The target is a bacterial DUF4258 domain-containing protein, or possibly one domain of it: MRLAGRHLTRDEIFGAVDSYEVIESYPDDKYLPSYLAWAAQGGGAFHVLFAIDIEADHVSVVTAYRPDASDWESDLKTRRRKS

The starting binder is a nanobody, numbered sequentially along the chain shown: QVQLVESGGGVVQPGRSLRLSCAASGFTIIIFNMGWYRQAPGKQRELVAYIIGLTGTTRYADSVKGRFTISRDNSKNTMYLQMNSLKPEDTAVYYCARGVFSGSGQTYWGQGTQVTVSS

Co-folded model of the target and the binder:
């Protein structure tokens, strides 16, 4: 019910950290490096985008969402190619 | 590829201090739960201290509270364990690890560094 909704709670995001896999990286972003991680949630998954400020020792959660199967392969880690 | 390399182990007398280092490569440590484990001969590997990813919160096993301090230097992508007031029961191989609550994900291990506390 709640997990079928649109929002991920802080507890869900933080509780899945050990399952994170970085699936896309944007280390060359001139403002702050950022990373997209896949995270396990029950029998499914969600994605979290982080921005990292190494000097401030700070991680910002930019967004978190449940990936749409139309955009991602069945593993939910690889973007679908349109050919 | 994820790599973790421990250093700083050695032989010391009881009451002395050691500082262990864990140099990480292939990932950015600030994101992940990072920890130190130890394994004494004939015993199971045990979690000693860890840093929660995202928040930087630290936690310690009761046996080391007040004596050990975990920390990290994110600019060097390195985690540390400061071990003060060492006791013979602290003798073990110490491992750094990515992944603390391994039931929900994969734990990555370093090779280990030996710490021996003996008179």
């Amino acid at each position: 019910m709640r997990l079928a909704g649109r929002h991920l709670t802080r507890d869900e995001i933080f509780g899945a950290v050990d399952s994170y896999e970085v699936i896309e990286s944007y280390p060359d972003d001139k403002y702050l490096p950022s990373y997209l991680a896949w995270a396990a949630q029950g029998g499914g998954a969600f994605h979290v985008l982080f921005a990292i400020d190494i000097e401030a020792d700070h991680v910002s959660v930019v967004t978190a969402y449940r990936p749409d199967a139309s955009d991602w392969e069945s593993d939910l880690k690889t973007r679908r190619r349109k050919s | 590829q994820v790599q973790l390399v421990e250093s700083g182990g050695g032989v010391v007398q009881p009451g002395r201090s050691l500082r262990l280092s864990c140099a990480a490569s292939g990932f950015t440590i600030i994101i992940f739960n990072m920890g130190w484990y130890r394994q004494a001969p004939g015993k199971q590997r045990e979690l000693v201290a860890y840093i929660i990813g995202l928040t930087g919160t630290t936690r310690y096993a009761d046996s080391v509270k007040g004596r050990f301090t975990i920390s990290r230097d994110n600019s060097k992508n390195t985690m540390y364990l400061q071990m003060n007031s060492l006791k013979p029961e602290d003798t073990a191989v110490y491992y750094c690890a990515r992944g603390v609550f391994s039931g929900s994900g994969q734990t990555y291990w370093g090779q280990g560094t030996q710490v021996t506390v003996s008179s």

All structures and binding effects described here are computed, with none measured.

We begin with I30G in the binder's CDR1 and V100L in its CDR3, a pair that ranks far worse than the start. Ile30 lies against target Ile52, Asp57, His58 and Val59, while the Val100 backbone hydrogen bonds to target Asp18. The variant cannot be placed reliably. Glycine removes a whole nonpolar side chain, a plausible cause, though V100L may contribute. The start remains the template, the best design so far and the base for further substitutions.

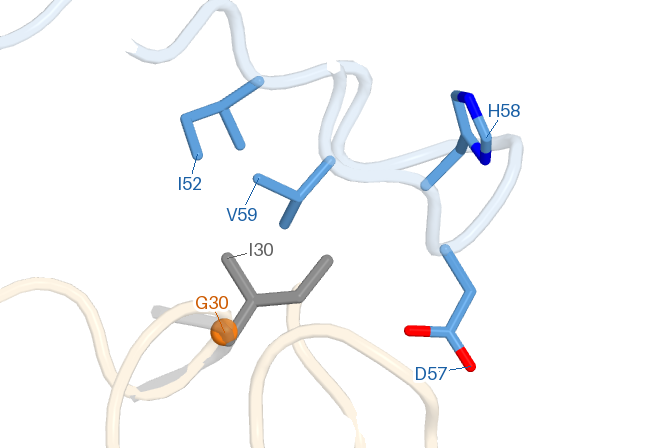
I30G is laid onto the earlier pose, with the old side chain in gray, the new residue in orange and target Ile52, Asp57, His58 and Val59 in blue. Here and below, any dashes link polar atoms that lie close in one sampled model; the text goes by what most predictions agree on, which may be fewer bonds.

Step 2 combines T28F and I31V in CDR1 and is predicted to boost binding. Thr28 only grazes target Tyr35, whereas Phe28 rests on target Ile52 and Ile54, suitable partners for a nonpolar ring. The shorter Val31 keeps target Tyr35, Phe50 and Ile52 but gives up Tyr20. The pose also shifts: binder Asn33 trades its hydrogen bond to target Asp18 for one to the Val17 backbone, and binder Tyr50 bonds to Asp18 instead. Either substitution could drive the gain, and both enter the template.

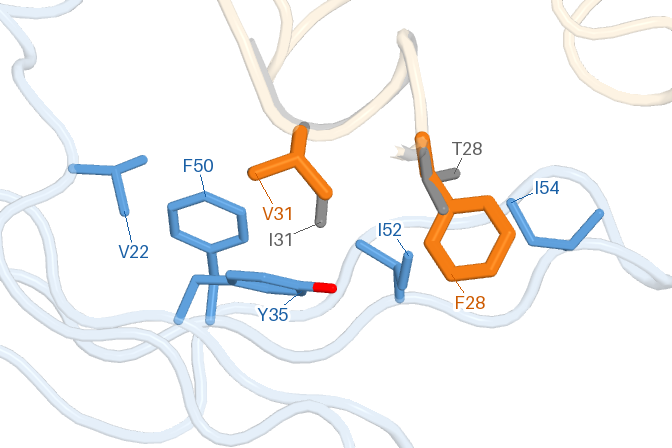
T28F and I31V appear with target Val22, Tyr35, Phe50, Ile52 and Ile54, the old binder laid onto the new pose.

With I30S and S104G, the design is a far poorer predicted binder. No dependable pose emerges. In the template, Ile30 meets target Ile52 and Val59, while Ser104 in CDR3 merely brushes target Glu21. A small polar serine would cover those aliphatic strand residues badly, so suspicion again falls on position 30, although again it is not changed alone.

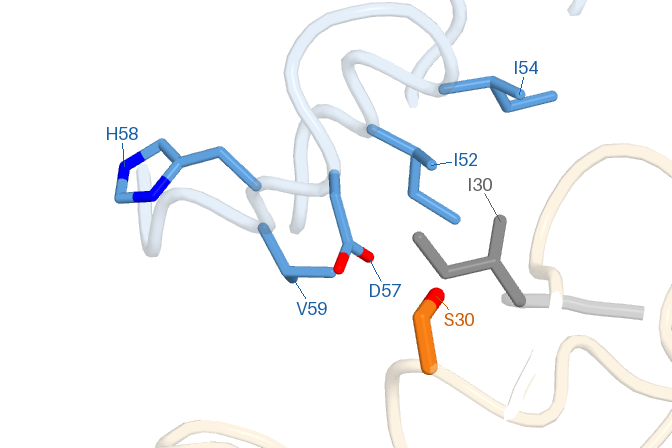
I30S is shown beside target Ile52, Ile54, Asp57, His58 and Val59.

Next come N33D in CDR1 and G105P in CDR3, whose predicted effect is strongly negative. Asn33 hydrogen bonds to the backbone of target Val17, and the Gly105 backbone bonds to target Glu21. The variant's placement is uncertain, and both substitutions could be responsible. Aspartate brings a negative charge near target Asp18, while proline restricts the backbone and has no amide hydrogen to donate.

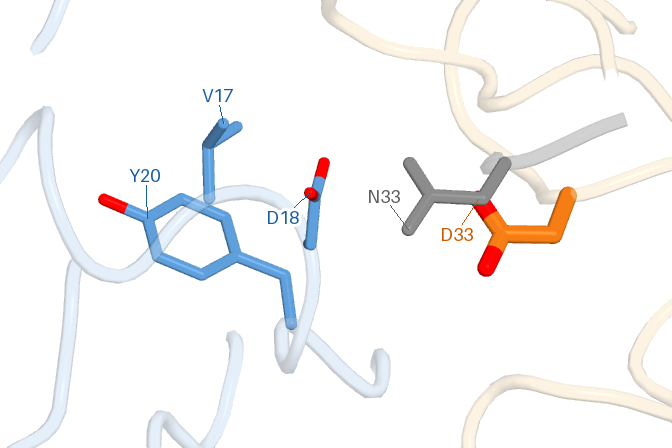
N33D is shown with target Val17, Asp18 and Tyr20.

F28L on its own ranks worse. Where Phe28 covers target Ile52 and Ile54, Leu28 lies against target Tyr35. Neighboring binder residues lose contacts too: Val31 with target Ile52, Phe32 with Val22, and Asn33 with the Val17 backbone. Since leucine is also nonpolar, the size or flat shape of the ring probably helps seat CDR1.

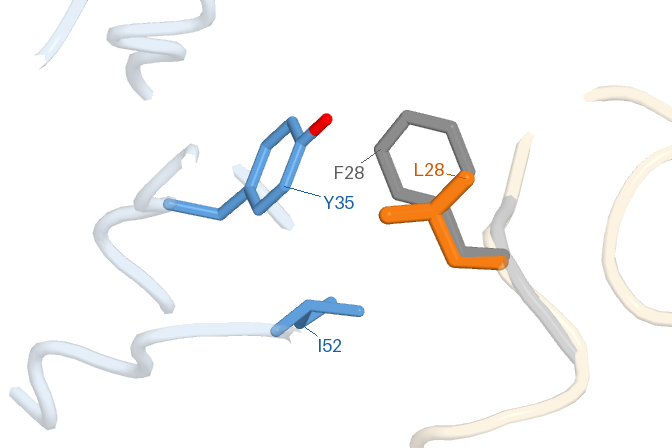
F28L appears with target Tyr35 and Ile52, the old binder superimposed on the new pose.

In step 6, V31F is predicted to diminish binding sharply. Val31 fits against target Tyr35, Phe50 and Ile52, but with phenylalanine the binder finds no convincing position. Those hydrophobic strand residues probably leave too little room for a ring. Matching polarity is not enough if the side chain does not fit.

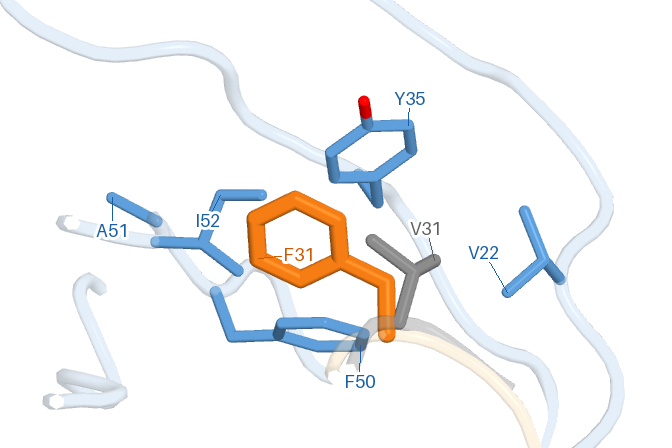
V31F is laid onto the earlier pose among target Val22, Tyr35, Phe50, Ala51 and Ile52.

The conservative substitution I30L gives a poorer predicted binder. Leu30 retains the contacts of Ile30 with target Ile52 and Val59 and even adds Ile54, so the contacts do not explain the decline. The isomers branch at different carbons, which may affect how comfortably they sit in this pose.

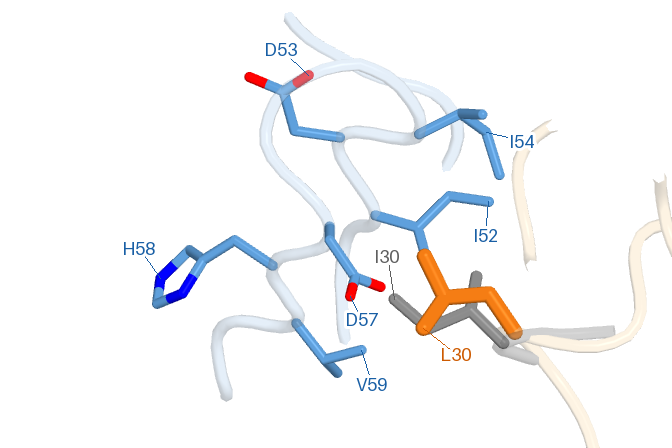
I30L is shown near target Ile52, Ile54, Asp57, His58 and Val59.

Step 8 makes T55D in CDR2, and the predicted effect is positive. Thr55 leans on target Phe14, whereas Asp55 has no lasting contact with the target. The binder repositions: Phe28 exchanges target Ile54 for Tyr35, Phe32 exchanges Val22 for Tyr20, Ile30 gains His58, and Val31 leaves Tyr35. A carboxylate generally prefers water to an aromatic face, so the benefit may come indirectly through this rearrangement. Asp55 joins the template.

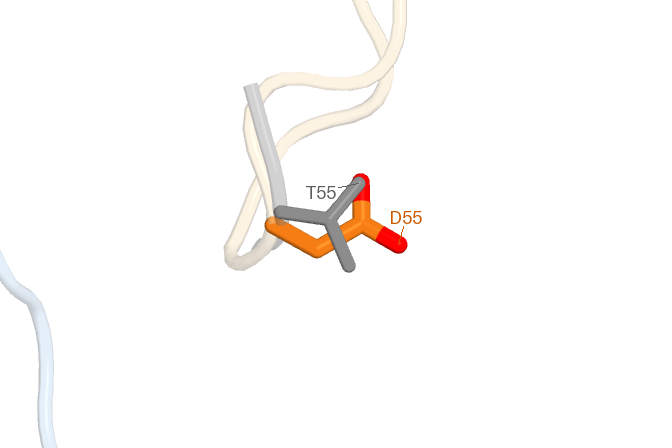
T55D is shown with the old binder laid onto the new pose and no target residue near enough to draw.

The CDR3 pair F101N and S104H ranks worse than this new template. Asn101 preserves the backbone hydrogen bond from Phe101 to target Asp18, and His104, like Ser104, only skims target Ser19. These unchanged contacts offer no explanation. Evidently, preserving a backbone bond does not guarantee that a loop's side chains can be swapped freely.

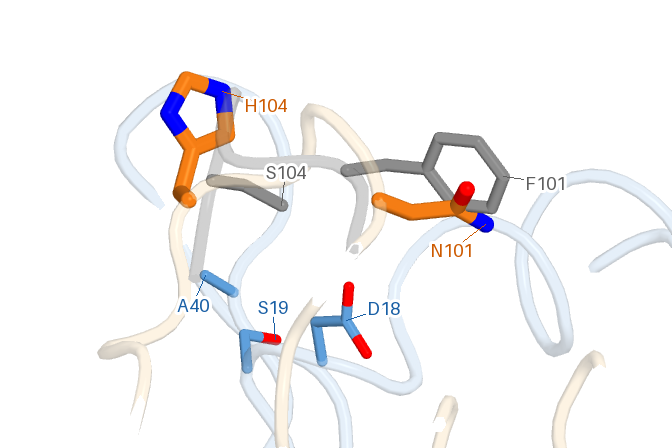
F101N and S104H appear with target Asp18, Ser19 and Ala40.

Combining F32I with S104N produces a much poorer predicted binder. Ile32 still touches target Tyr20, while Asn104 loses the faint contact with target Ser19. Elsewhere, binder Ile30 leaves target Asp57 and binder Leu54 trades target Val59 for Phe50, though binder Phe28 and Asn33 gain packing. An aromatic ring may partner Tyr20 better than a branched chain does, but the contacts hardly account for so large a drop, and S104N may share in it.

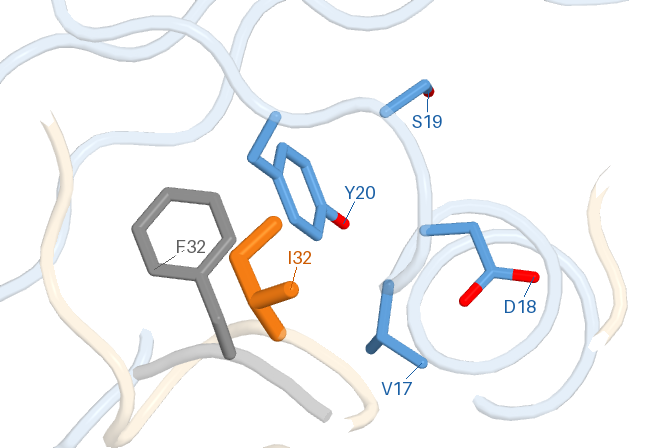
F32I is shown beside target Val17, Asp18, Ser19 and Tyr20.

Step 11 introduces R98L and F101K in CDR3, which together rank far worse. The template's Arg98 lightly touches target Tyr20, and its Phe101 backbone bonds to target Asp18; the variant has no trustworthy pose. Lysine near aspartate might look attractive, but a backbone contact does not mean that the side chain points toward the acid. Losing Arg98 could also disturb the base of the loop.

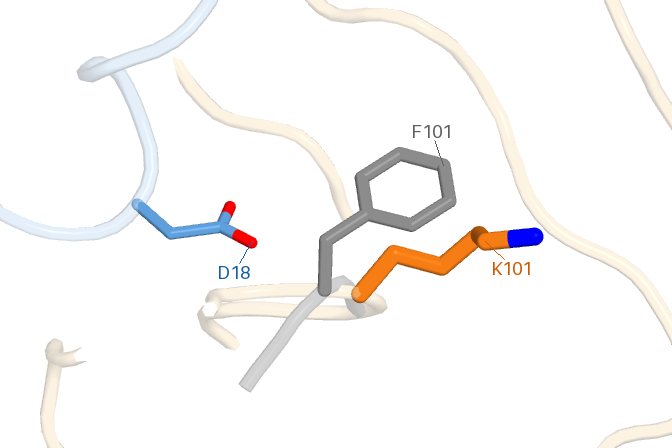
F101K is laid onto the earlier pose next to target Asp18.

V100Y alone has a large negative predicted effect. Val100 bonds to target Asp18 through its backbone, which tyrosine could in principle also do, yet the variant cannot be positioned with confidence. The much larger side chain may crowd the interface or bend CDR3 away from the shape that presents this backbone.

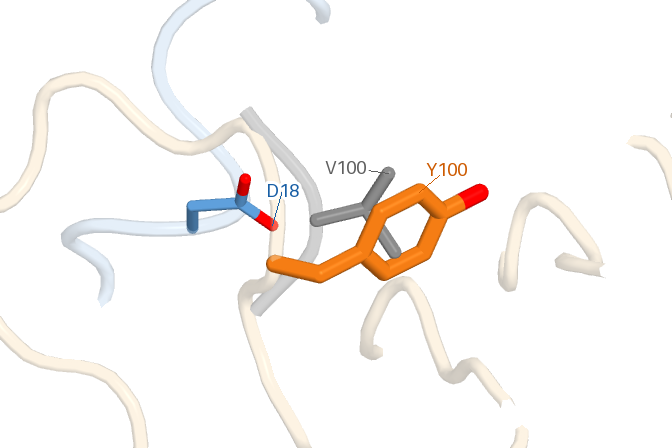
V100Y is overlaid on the earlier pose with target Asp18.

The substitution N33F also ranks far worse. In the current template, Asn33 both touches and hydrogen bonds to target Asp18, whereas the variant lacks a credible binding mode. Phenylalanine cannot supply that bond and would put a bulky nonpolar group beside a charge. Together with the step containing N33D, this suggests a preference for a small, neutral hydrogen bond donor.

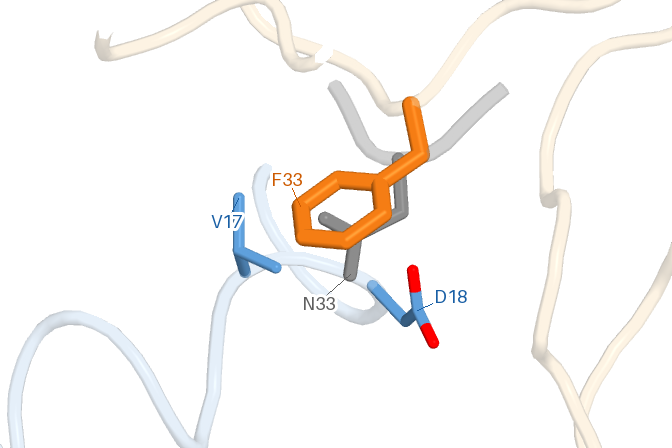
N33F is shown with target Val17 and Asp18.

Step 14 pairs the reversion V31I with G99S and is predicted to diminish binding. Val31 contacts target Tyr20, Phe50 and Ile52, of which Ile31 keeps only Phe50. Gly99 scarcely reaches target Asp18, while Ser99 lies against it and hydrogen bonds to its backbone; binder Asn33 adds a backbone bond to Asp18 as well. The lost packing may outweigh these polar gains, or serine may strain the loop.

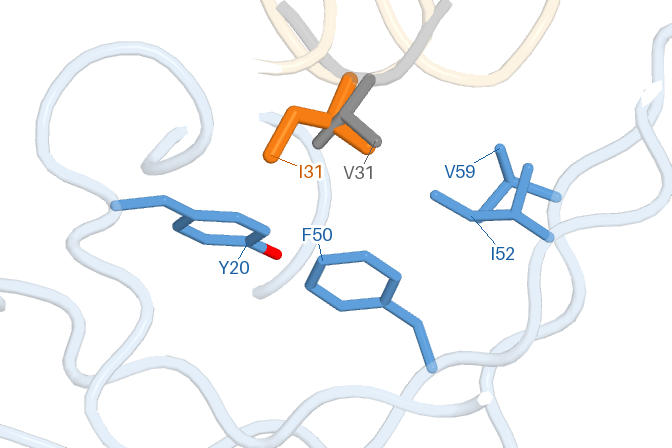
V31I appears among target Tyr20, Phe50, Ile52 and Val59.

F32Y together with G99P makes a poorer predicted binder. Tyr32 keeps the ring contact with target Tyr20 and adds a hydrogen bond to its backbone. Pro99, like glycine, just grazes target Asp18, but binder Val100 now touches Asp18 without its backbone bond, and binder Ser102 forms one instead. Proline may be reshaping CDR3 at a cost, though its effect cannot be separated from that of tyrosine.

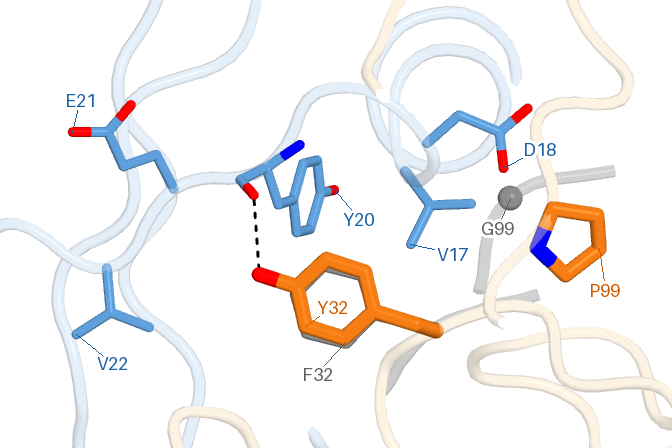
F32Y and G99P are shown with target Val17, Asp18, Tyr20, Glu21 and Val22.

For R98Y with G105A, the predicted effect is strongly negative. Arg98 makes only glancing contact with target Tyr20, as does Gly105 with target Asp18 and Ser19, yet replacing them leaves no reliable pose. Such marginal contacts explain little. Every step altering either residue has fared very badly, which hints at a role in CDR3 shape, but neither has been changed alone.

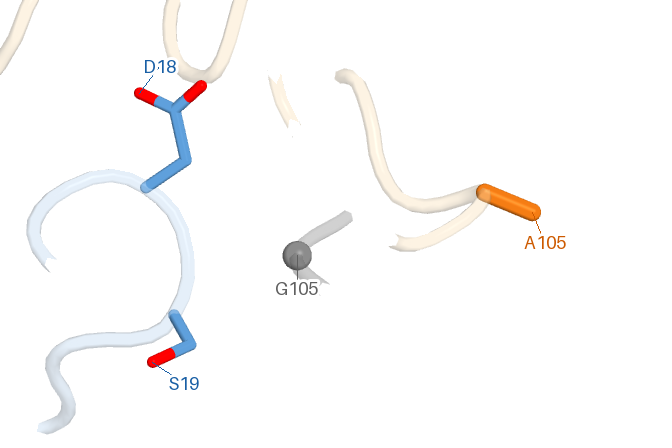
G105A is laid onto the earlier pose near target Asp18 and Ser19.

Step 17 repeats I30L, now with Asp55 present, and it ranks about the same as the template. Leu30 holds target Asp57, His58 and Val59 but drops Ile52, and binder Leu54 loses target Val17. The template keeps Ile30. Because this substitution is unfavorable in step 7, its cost appears to depend on the surrounding sequence and pose.

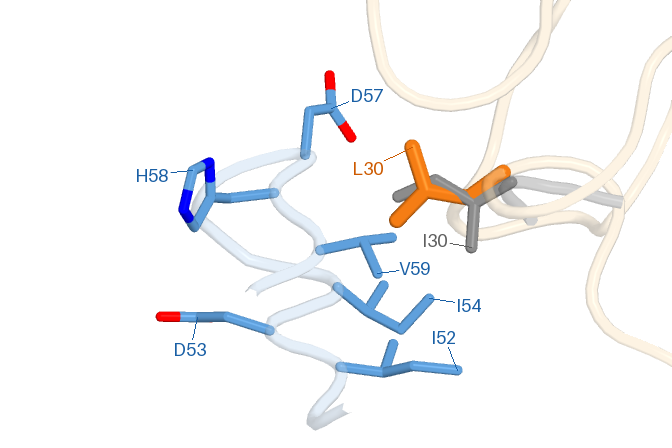
I30L appears with target Ile52, Asp53, Ile54, Asp57, His58 and Val59.

L54N in CDR2 and Q106K in CDR3 are together predicted to boost binding. Leu54 contacts target Phe14, Val17 and Val59, while Asn54 retains only Phe14. Lys106, like the glutamine before it, is at the edge of contact with target Asp18. The contacts do not explain the gain. Lysine may attract the acidic target surface from a distance, or asparagine may suit the CDR2 turn. Both substitutions are carried forward.

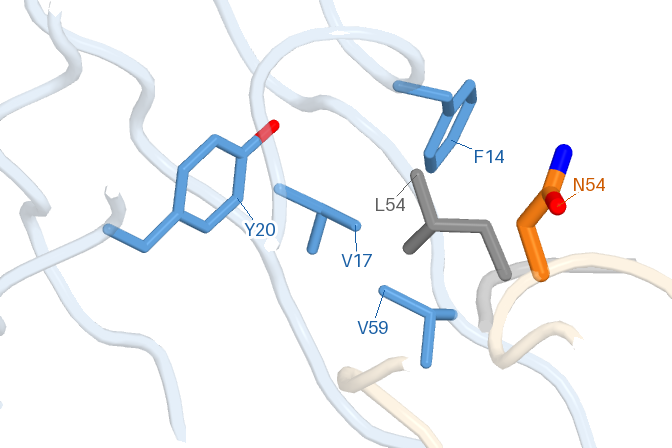
L54N is shown beside target Phe14, Val17, Tyr20 and Val59.

The best design overall therefore carries T28F, I31V, L54N, T55D and Q106K. It ranks far better than the start, and its interface is predicted with moderate confidence.

Its sequence is: QVQLVESGGGVVQPGRSLRLSCAASGFFIIVFNMGWYRQAPGKQRELVAYIIGNDGTTRYADSVKGRFTISRDNSKNTMYLQMNSLKPEDTAVYYCARGVFSGSGKTYWGQGTQVTVSS

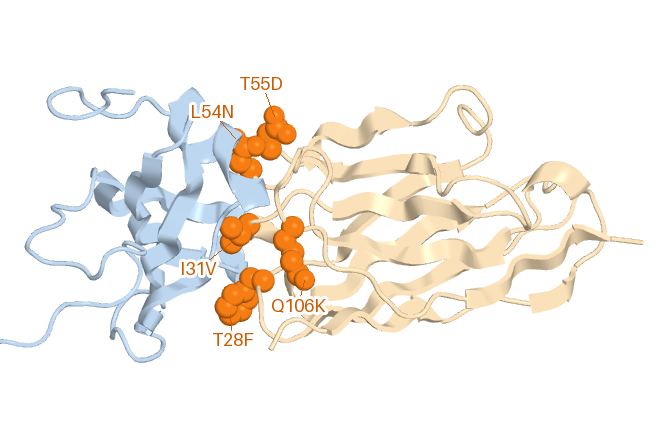
The whole final complex shows the target in pale blue and the binder in pale orange, with orange spheres for the side chains that differ from the start.

Against this target, the predictions favor a CDR1 with nonpolar side chains of closely matched size. That means an aromatic ring at binder position 28 for target Tyr35 and Ile52, isoleucine at 30 for the strand from Asp57 to Val59, a compact valine at 31 for Tyr20, Phe50 and Ile52, and probably phenylalanine at 32 for Tyr20. Leucine at 30 is at best neutral.

The favored polar contacts center on target Asp18, which hydrogen bonds to binder Asn33 and to the backbone of Val100 and Phe101, while framework Asn74 bonds to target Asp57. CDR2 can be polar near target Phe14: aspartate at 55 is favored by itself, and asparagine at 54 in combination with lysine at 106.

The predictions argue against leucine at binder position 28 and bulky rings at 31, 33 or 100. On the weaker evidence of paired substitutions, they also disfavor shrinking residue 30, putting an acid at 33, and replacing Arg98, Gly99, Phe101 or Gly105 in the loop that presents its backbone to target Asp18.